The binder covers a surface of an SRPBCC family protein where a helical stretch lies beside several strands and loops, presenting a mixture of hydrophobic, polar and charged side chains.

Target sequence: MTKNIISKIVELENCSEENLSKAVYKSEIWEEISPVNEMKAEFRSPNVLYSEIIDRVAVLNYPIELQGELVLTDKGVESDKGHLIEFNVRNNKDVKKLEGNLRIKNLQENKVKIGVFIHTFLLESDFLNLVGKNAWELVLRTKITDLLRNLEKLCKERSISNFL

Starting minibinder, 89 residues: MKVDITDKEDYREYLKEARKELIPFMEKVEEEIKAHGISDEEFNLTDDQDLLRDYKQLRKVLKEFLKNPGRSVIAREVLVELIEEVFNR

This is the structural model for those sequences.
């Protein structure tokens, strides 16, 4: 279907599709796996995660703040594809669009596959879209990788069910 | 490396060192891209195919930086961190 700009996939031990899809709606999970030094997160409605980044994201000539809201839209379980949760960012002063989805699928008992897929990434600044988008896409790729590694570590060390 | 960007000679030396450090990484990125193939299936991606996409994105960023390091929107230190993250994945 639509070509994704970013696709990151990891297999997680000691985790199930049911538990992970519930954990996505726990702000504590986002605070724990966030690749930034300090993040505070809060669901201000059942499907809208507000986050504040206490730290500067990067020392760049043109930094981007990661403060805003992540809107989650649960699309349910598709039998052979697992659980689909769409997401989009809003109320971020530097990011005009960041849209994509999560896919979470059981591979076997206590083993799950999760993918993070971005299909749209657009900055508010026309200048940055022209000359800086590739650099910021690389940053986004590495932050998603770090987030998924932190989730993998969490699953190995503590179990997602402890957060539910 | 500490750099005073208001000092023209200090900044010029910074740019020279950045290019010297990054050109070998560009060569390695090209080698890794050649080694990892070209598959593009989304949810069936292997780890090697996912890494290939990171190398391709890093190649784009390195090319932009090396063409005009003085006008890059990304700081050299951040770029080095990203290079290391990709290579250490």
């Amino acid at each position: 279907m639509t070509k994704n700009i970013i696709s990151k996939i990891v297999e997680l031990e000691n985790c199930s599709e049911e538990n992970l899809s519930k954990a996505v709606y726990k702000s504590e999970i986002w605070e724990e796996i966030s690749p930034v030094n300090e993040m505070k997160a809060e669901f201000r409605s059942p499907n809208v995660l507000y986050s504040e980044i206490i730290d500067r994201v990067a020392v760049l000539n043109y930094p981007i703040e990661l403060q805003g809201e992540l809107v989650l839209t649960d699309k349910g379980v598709e039998s052979d594809k697992g659980h689909l949760i769409e997401f989009n960012v809003r109320n971020n002063k530097d990011v005009k669009k960041l849209e994509g989805n999560l896919r979470i699928k059981n591979l076997q008992e206590n083993k799950v596959k999760i993918g993070v897929f971005i299909h749209t990434f657009l900055l508010e600044s026309d200048f940055l879209n022209l000359v800086g988008k590739n650099a910021w896409e690389l940053v986004l790729r590495t932050k998603i990788t770090d987030l998924l590694r932190n989730l993998e570590k969490l699953c190995k060390e503590r179990s997602i069910s402890n957060f539910l | 490396m500490k750099v005073d960007i208001t000092d023209k000679e200090d900044y010029r030396e910074y740019l020279k060192e950045a290019r010297k450090e990054l050109i070998p990484f560009m060569e390695k990125v090209e080698e890794e891209i050649k080694a990892h193939g070209i598959s593009d299936e989304e949810f069936n991606l292997t780890d090697d195919q996912d890494l290939l996409r990171d190398y391709k994105q890093l190649r784009k960023v390195l090319k932009e930086f090396l063409k005009n390091p003085g006008r890059s929107v990304i700081a050299r230190e951040v770029l080095v961190e990203l290079i290391e993250e990709v290579f250490n994945r």

All structures here are modelled, and every effect comes from comparing computed interfaces, with nothing measured. Replacements are always in the binder and are judged against the parent sequence, the best design up to that point.

What follows from V to A at position 78 and E to P at position 85, both in helix 3?

Prediction: Binding is much weaker, and no reliable pose emerges. In the parent sequence, V78 touches target L60 and E85 hydrogen-bonds to target T142. Alanine offers less surface and proline may distort the helix, but their effects cannot be separated.

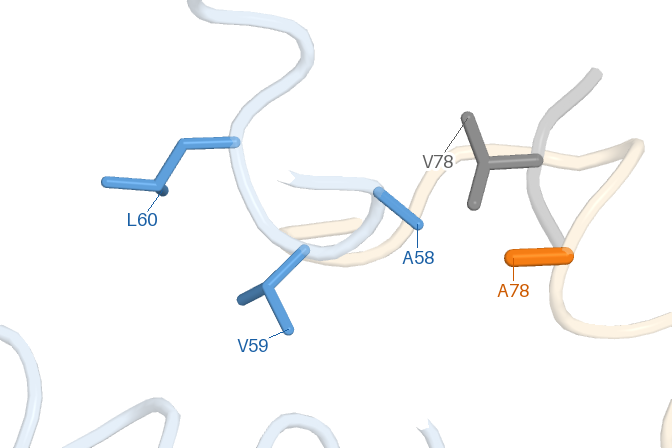
V to A at position 78 near target A58, V59 and L60, with the old side chain gray, the new one orange and target residues blue. Each close-up shows one of several predicted models, with close polar atoms joined by dashes; some don't hold up in repeat predictions, and the text doesn't count them.

How does F to Q at position 43, in a loop, fare?

Prediction: The calculation disfavors it. F43 lies against target I9, R103, K105, K113 and F117, and its backbone hydrogen-bonds to K113. Glutamine leaves the pose uncertain, suggesting that this patch, including the long arginine and lysine stems, suits an aromatic ring.

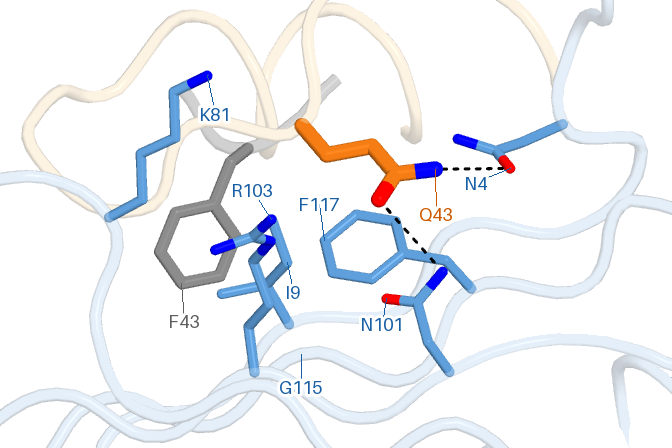
F to Q at position 43, with target I9, R103 and F117.

What does E to A at position 64, in helix 2, do?

Prediction: It is predicted to weaken binding. E64 rests against target N134 and hydrogen-bonds to it. Alanine's side chain cannot form that bond, which may explain why no dependable pose is found.

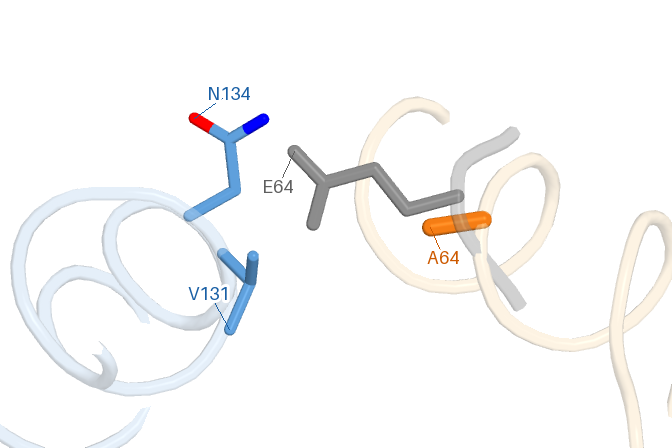
E to A at position 64 beside target V131 and N134.

What about F to W at position 43 with V to Y at position 61?

Prediction: This design is strongly disfavored, with no trustworthy pose. V61, in helix 2, sits against target N134, A135 and L138, where tyrosine may be too bulky. The ring at position 43 grows too, so this design alone cannot assign the blame.

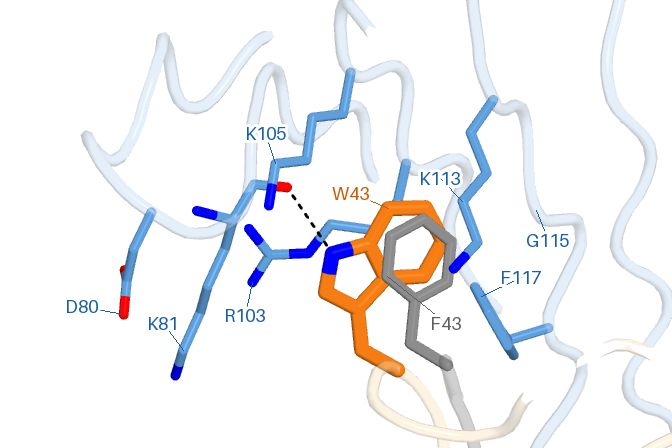
F to W at position 43 among target R103, K105, K113 and F117.

Does L to I at position 58, in helix 2, matter?

Prediction: The calculation favors it, and it becomes the parent sequence. Leucine only grazes target L138, whereas isoleucine packs against it, probably because its earlier branch point fits better. Binder E42 gains contact with target F117, and binder F43 with target I114, although some helix 3 contacts go, including the hydrogen bond from E85 to target T142.

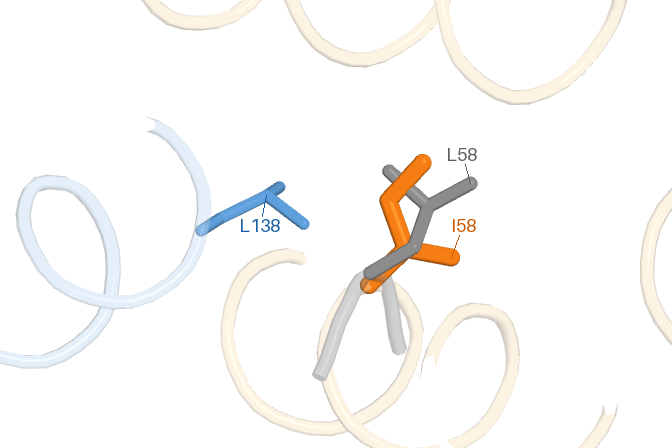
L to I at position 58 beside target L138.

What happens with F to S at position 43 and R to Q at position 89, the binder's last residue?

Prediction: Predicted binding is far weaker, and the pose is unresolved. Serine gives up the ring's broad packing. In this parent sequence, R89 touches target T145 and forms a salt bridge with target D146, which neutral glutamine cannot do. Either loss could be responsible.

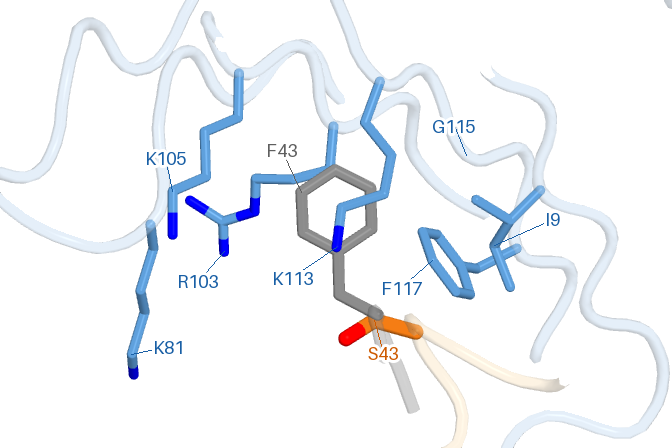
F to S at position 43, with target I9, R103, K105 and F117.

And R to Q at position 89 alone?

Prediction: It is strongly disfavored by itself, again without a reliable pose. The salt bridge to target D146 seems to outweigh any repulsion from nearby target R149. This replacement could account for the previous result without the serine.

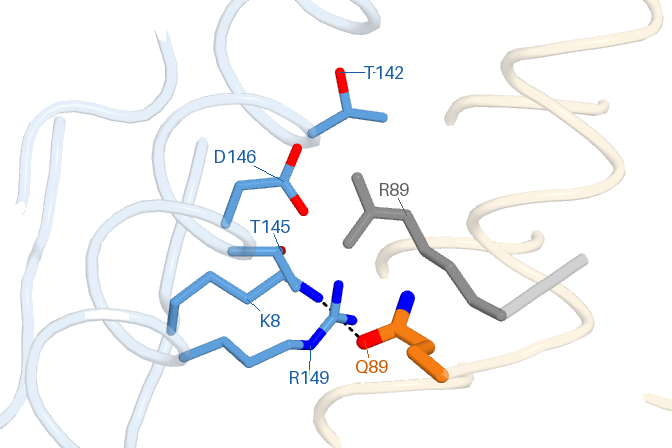
R to Q at position 89 near target T145, D146 and R149.

What is the effect of I to E at position 5, in a loop near the binder's start?

Prediction: Modelled binding is weaker. Neither residue keeps steady contact with the target. Binder S72 and V73 gain hydrogen bonds to target N61, while the contacts of binder E42 with target F117 and binder F43 with target I114 disappear. These distant changes do not clearly explain the result.

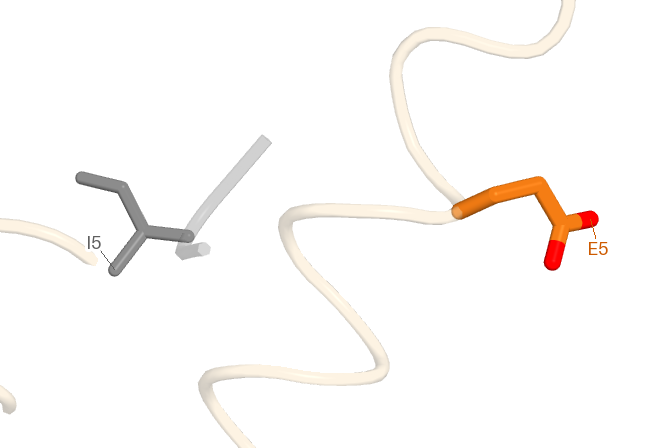
I to E at position 5, with the old binder laid onto the new pose and no target residue close enough to draw.

How do D to E at position 50 and E to P at position 64 fare together?

Prediction: The pair is predicted to weaken binding greatly, leaving no credible pose. D50 forms a salt bridge with target K8, and glutamate keeps the charge but lengthens the reach. Proline removes the side-chain hydrogen bond to target N134 and may disrupt helix 2. The earlier alanine result makes position 64 a suspect without clearing position 50.

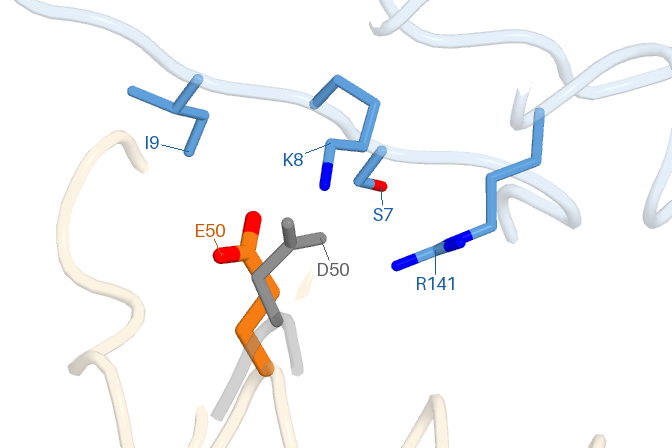
D to E at position 50 near target S7, K8, I9 and R141.

What comes of F to W at position 43 with E to Q at position 77, in helix 3?

Prediction: Predicted binding is stronger, and both replacements are carried forward. W43 loses contact with target I9 and G115 but keeps R103, K105, K113, I114 and F117, along with the backbone hydrogen bond. Position 77 trades a hydrogen bond to target N61 for packing against target V59, and binder E81 gains a hydrogen bond to the backbone of target A58. Neither replacement earns sole credit, but tryptophan is accommodated here, which casts suspicion on the earlier tyrosine at position 61.

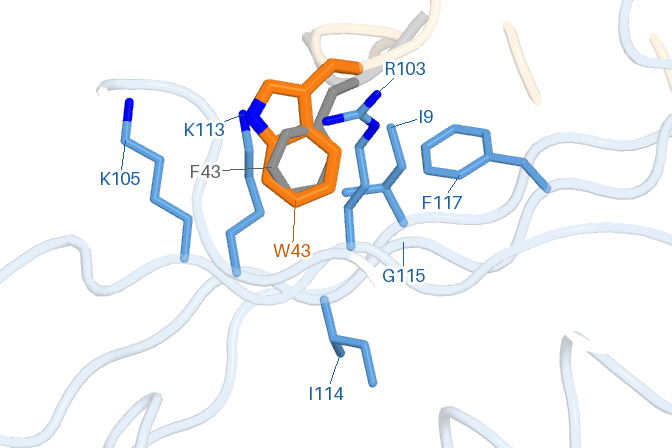
F to W at position 43 against target R103, K105, K113, I114 and F117.

What do D to Q at position 54 and F to Y at position 65, both in helix 2, do?

Prediction: The calculation strongly disfavors them and finds no convincing pose. D54 forms salt bridges with target K8 and R141, which need the charge that glutamine lacks. F65 packs against target V131, where a hydroxyl may be unwelcome. Either or both could matter.

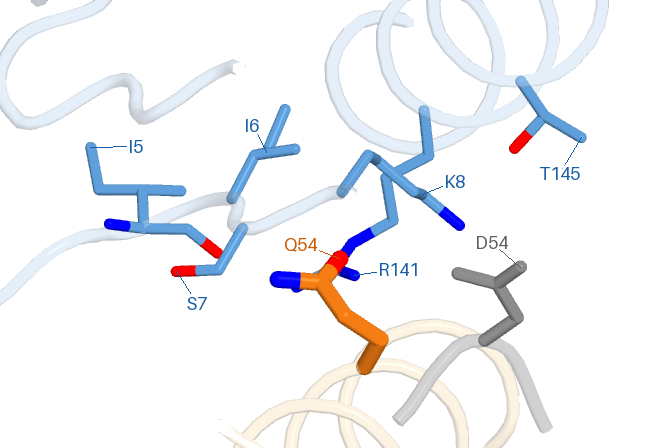
D to Q at position 54 near target K8 and R141, with the variant laid onto the earlier design's pose.

What about N to A at position 68, in a loop, with V to F at position 78?

Prediction: The pair is predicted to strengthen binding and gives the new parent sequence. Position 68 has no lasting target contact before or after. V78 touches target V57 and V131, and phenylalanine keeps these while reaching W136 and V139. Binder A75 and L82 also gain contact with target L130 and A135, respectively. Fuller hydrophobic packing is a plausible cause, though the alanine may contribute.

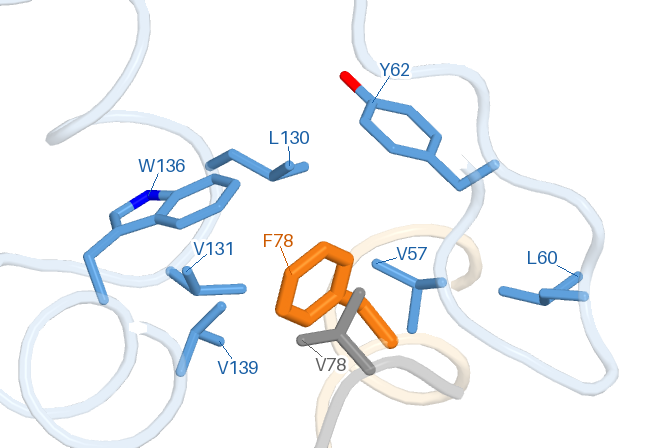
V to F at position 78 among target V57, V131, W136 and V139.

How does R to Q at position 89 fare in this parent sequence?

Prediction: Computed binding is much weaker, with no settled pose. R89 now touches target T142 and still pairs with target D146. The added packing around position 78 apparently cannot make up for losing the arginine.

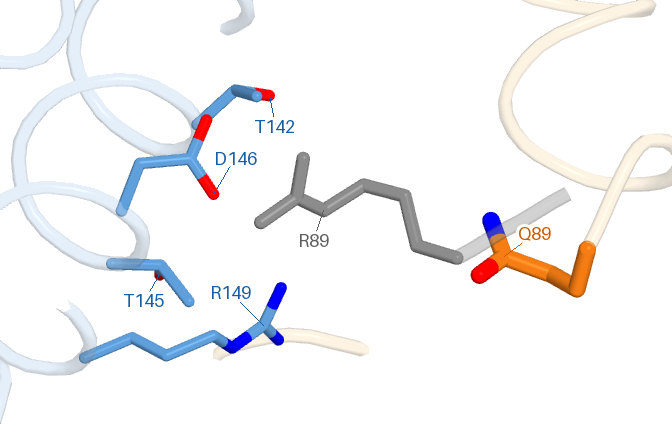
R to Q at position 89 near target T142, D146 and R149, with the variant laid onto the earlier design's pose.

What if I to A at position 74, in helix 3, accompanies R to Q at position 89?

Prediction: The design is heavily disfavored. The binder shifts, and A74 touches target L60 and N61 where I74 met target Y62. Q89 has no steady target contact, and binder Q57 loses its packing against target E137 and R141. Since the glutamine is so costly alone, the alanine's effect is unclear.

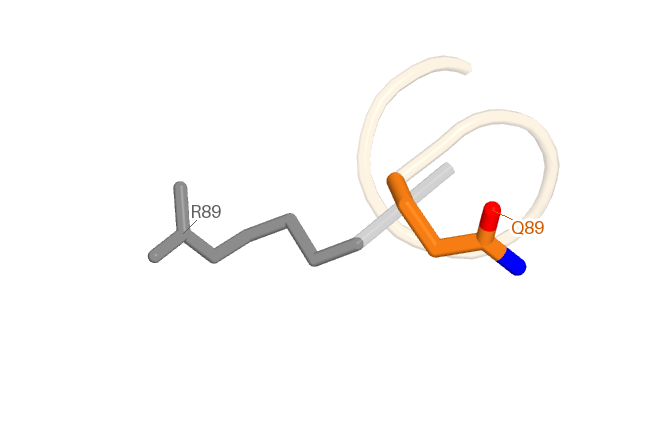
R to Q at position 89, with the old binder laid onto the new pose and no target residue close enough to draw.

What results from R to E at position 53, in helix 2, and R to I at position 71, in a loop?

Prediction: Predicted binding is far weaker. R53 only brushes target S7 and R141, and E53 still brushes R141. R71 lightly touches target N129, L130 and V131, contacts that isoleucine does not sustain. Hydrogen bonds from binder E42, N44 and E81 to target S7, K113 and V59, respectively, also vanish. The effect may be indirect, since the arginines' own slight contacts hardly explain its size.

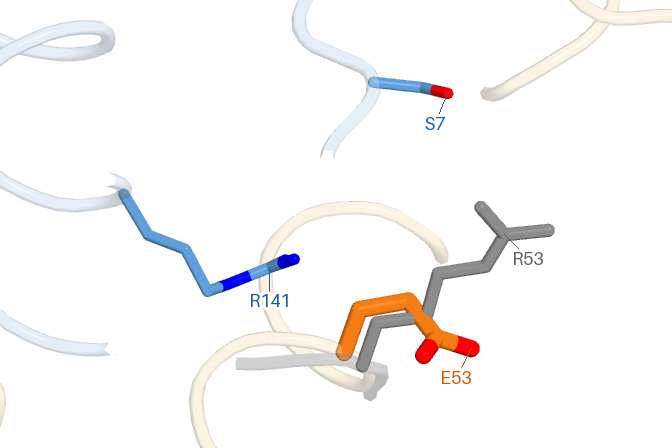
R to E at position 53 near target S7 and R141.

The best design overall carries W43, I58, A68, Q77 and F78. Its modelled interface is confident, and its predicted binding is much stronger than that of the starting binder.

Final sequence: MKVDITDKEDYREYLKEARKELIPFMEKVEEEIKAHGISDEEWNLTDDQDLLRDYKQIRKVLKEFLKAPGRSVIARQFLVELIEEVFNR

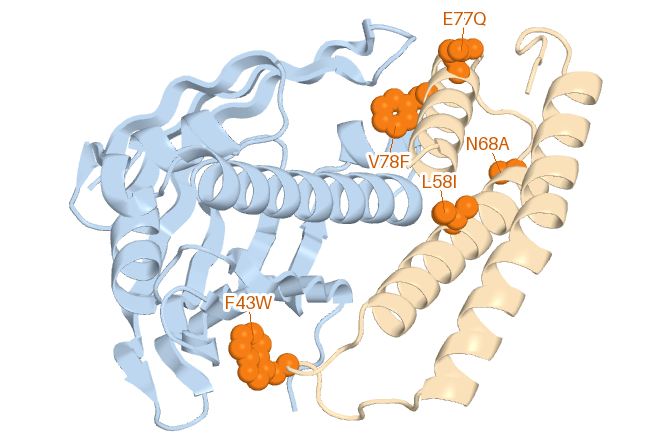
The final complex, with the target pale blue, the binder pale orange and side chains that differ from the start as orange spheres.

On this target, the predictions favor an aromatic ring at binder position 43 against the strand patch around R103, K105, K113 and F117. They favor isoleucine at position 58 against target L138, and designs with phenylalanine at position 78 among target V57, V131, W136 and V139. Binder V61, F65 and L82 extend this hydrophobic face.

Among charged residues, the clearest preference is for arginine at position 89, opposite target D146. The favored designs also keep aspartates at positions 50 and 54, facing the positive patch of target K8 and R141, though neither is tested alone. Glutamate is preferred to alanine at position 64, even though its bond to target N134 is not evident in the final model.

The predictions argue against glutamine at position 43 or 89 and glutamate at position 5. On the less certain evidence of paired replacements, they also discourage proline in the contacting helices, a bulky ring at position 61, and removing the arginines at positions 53 and 71 together.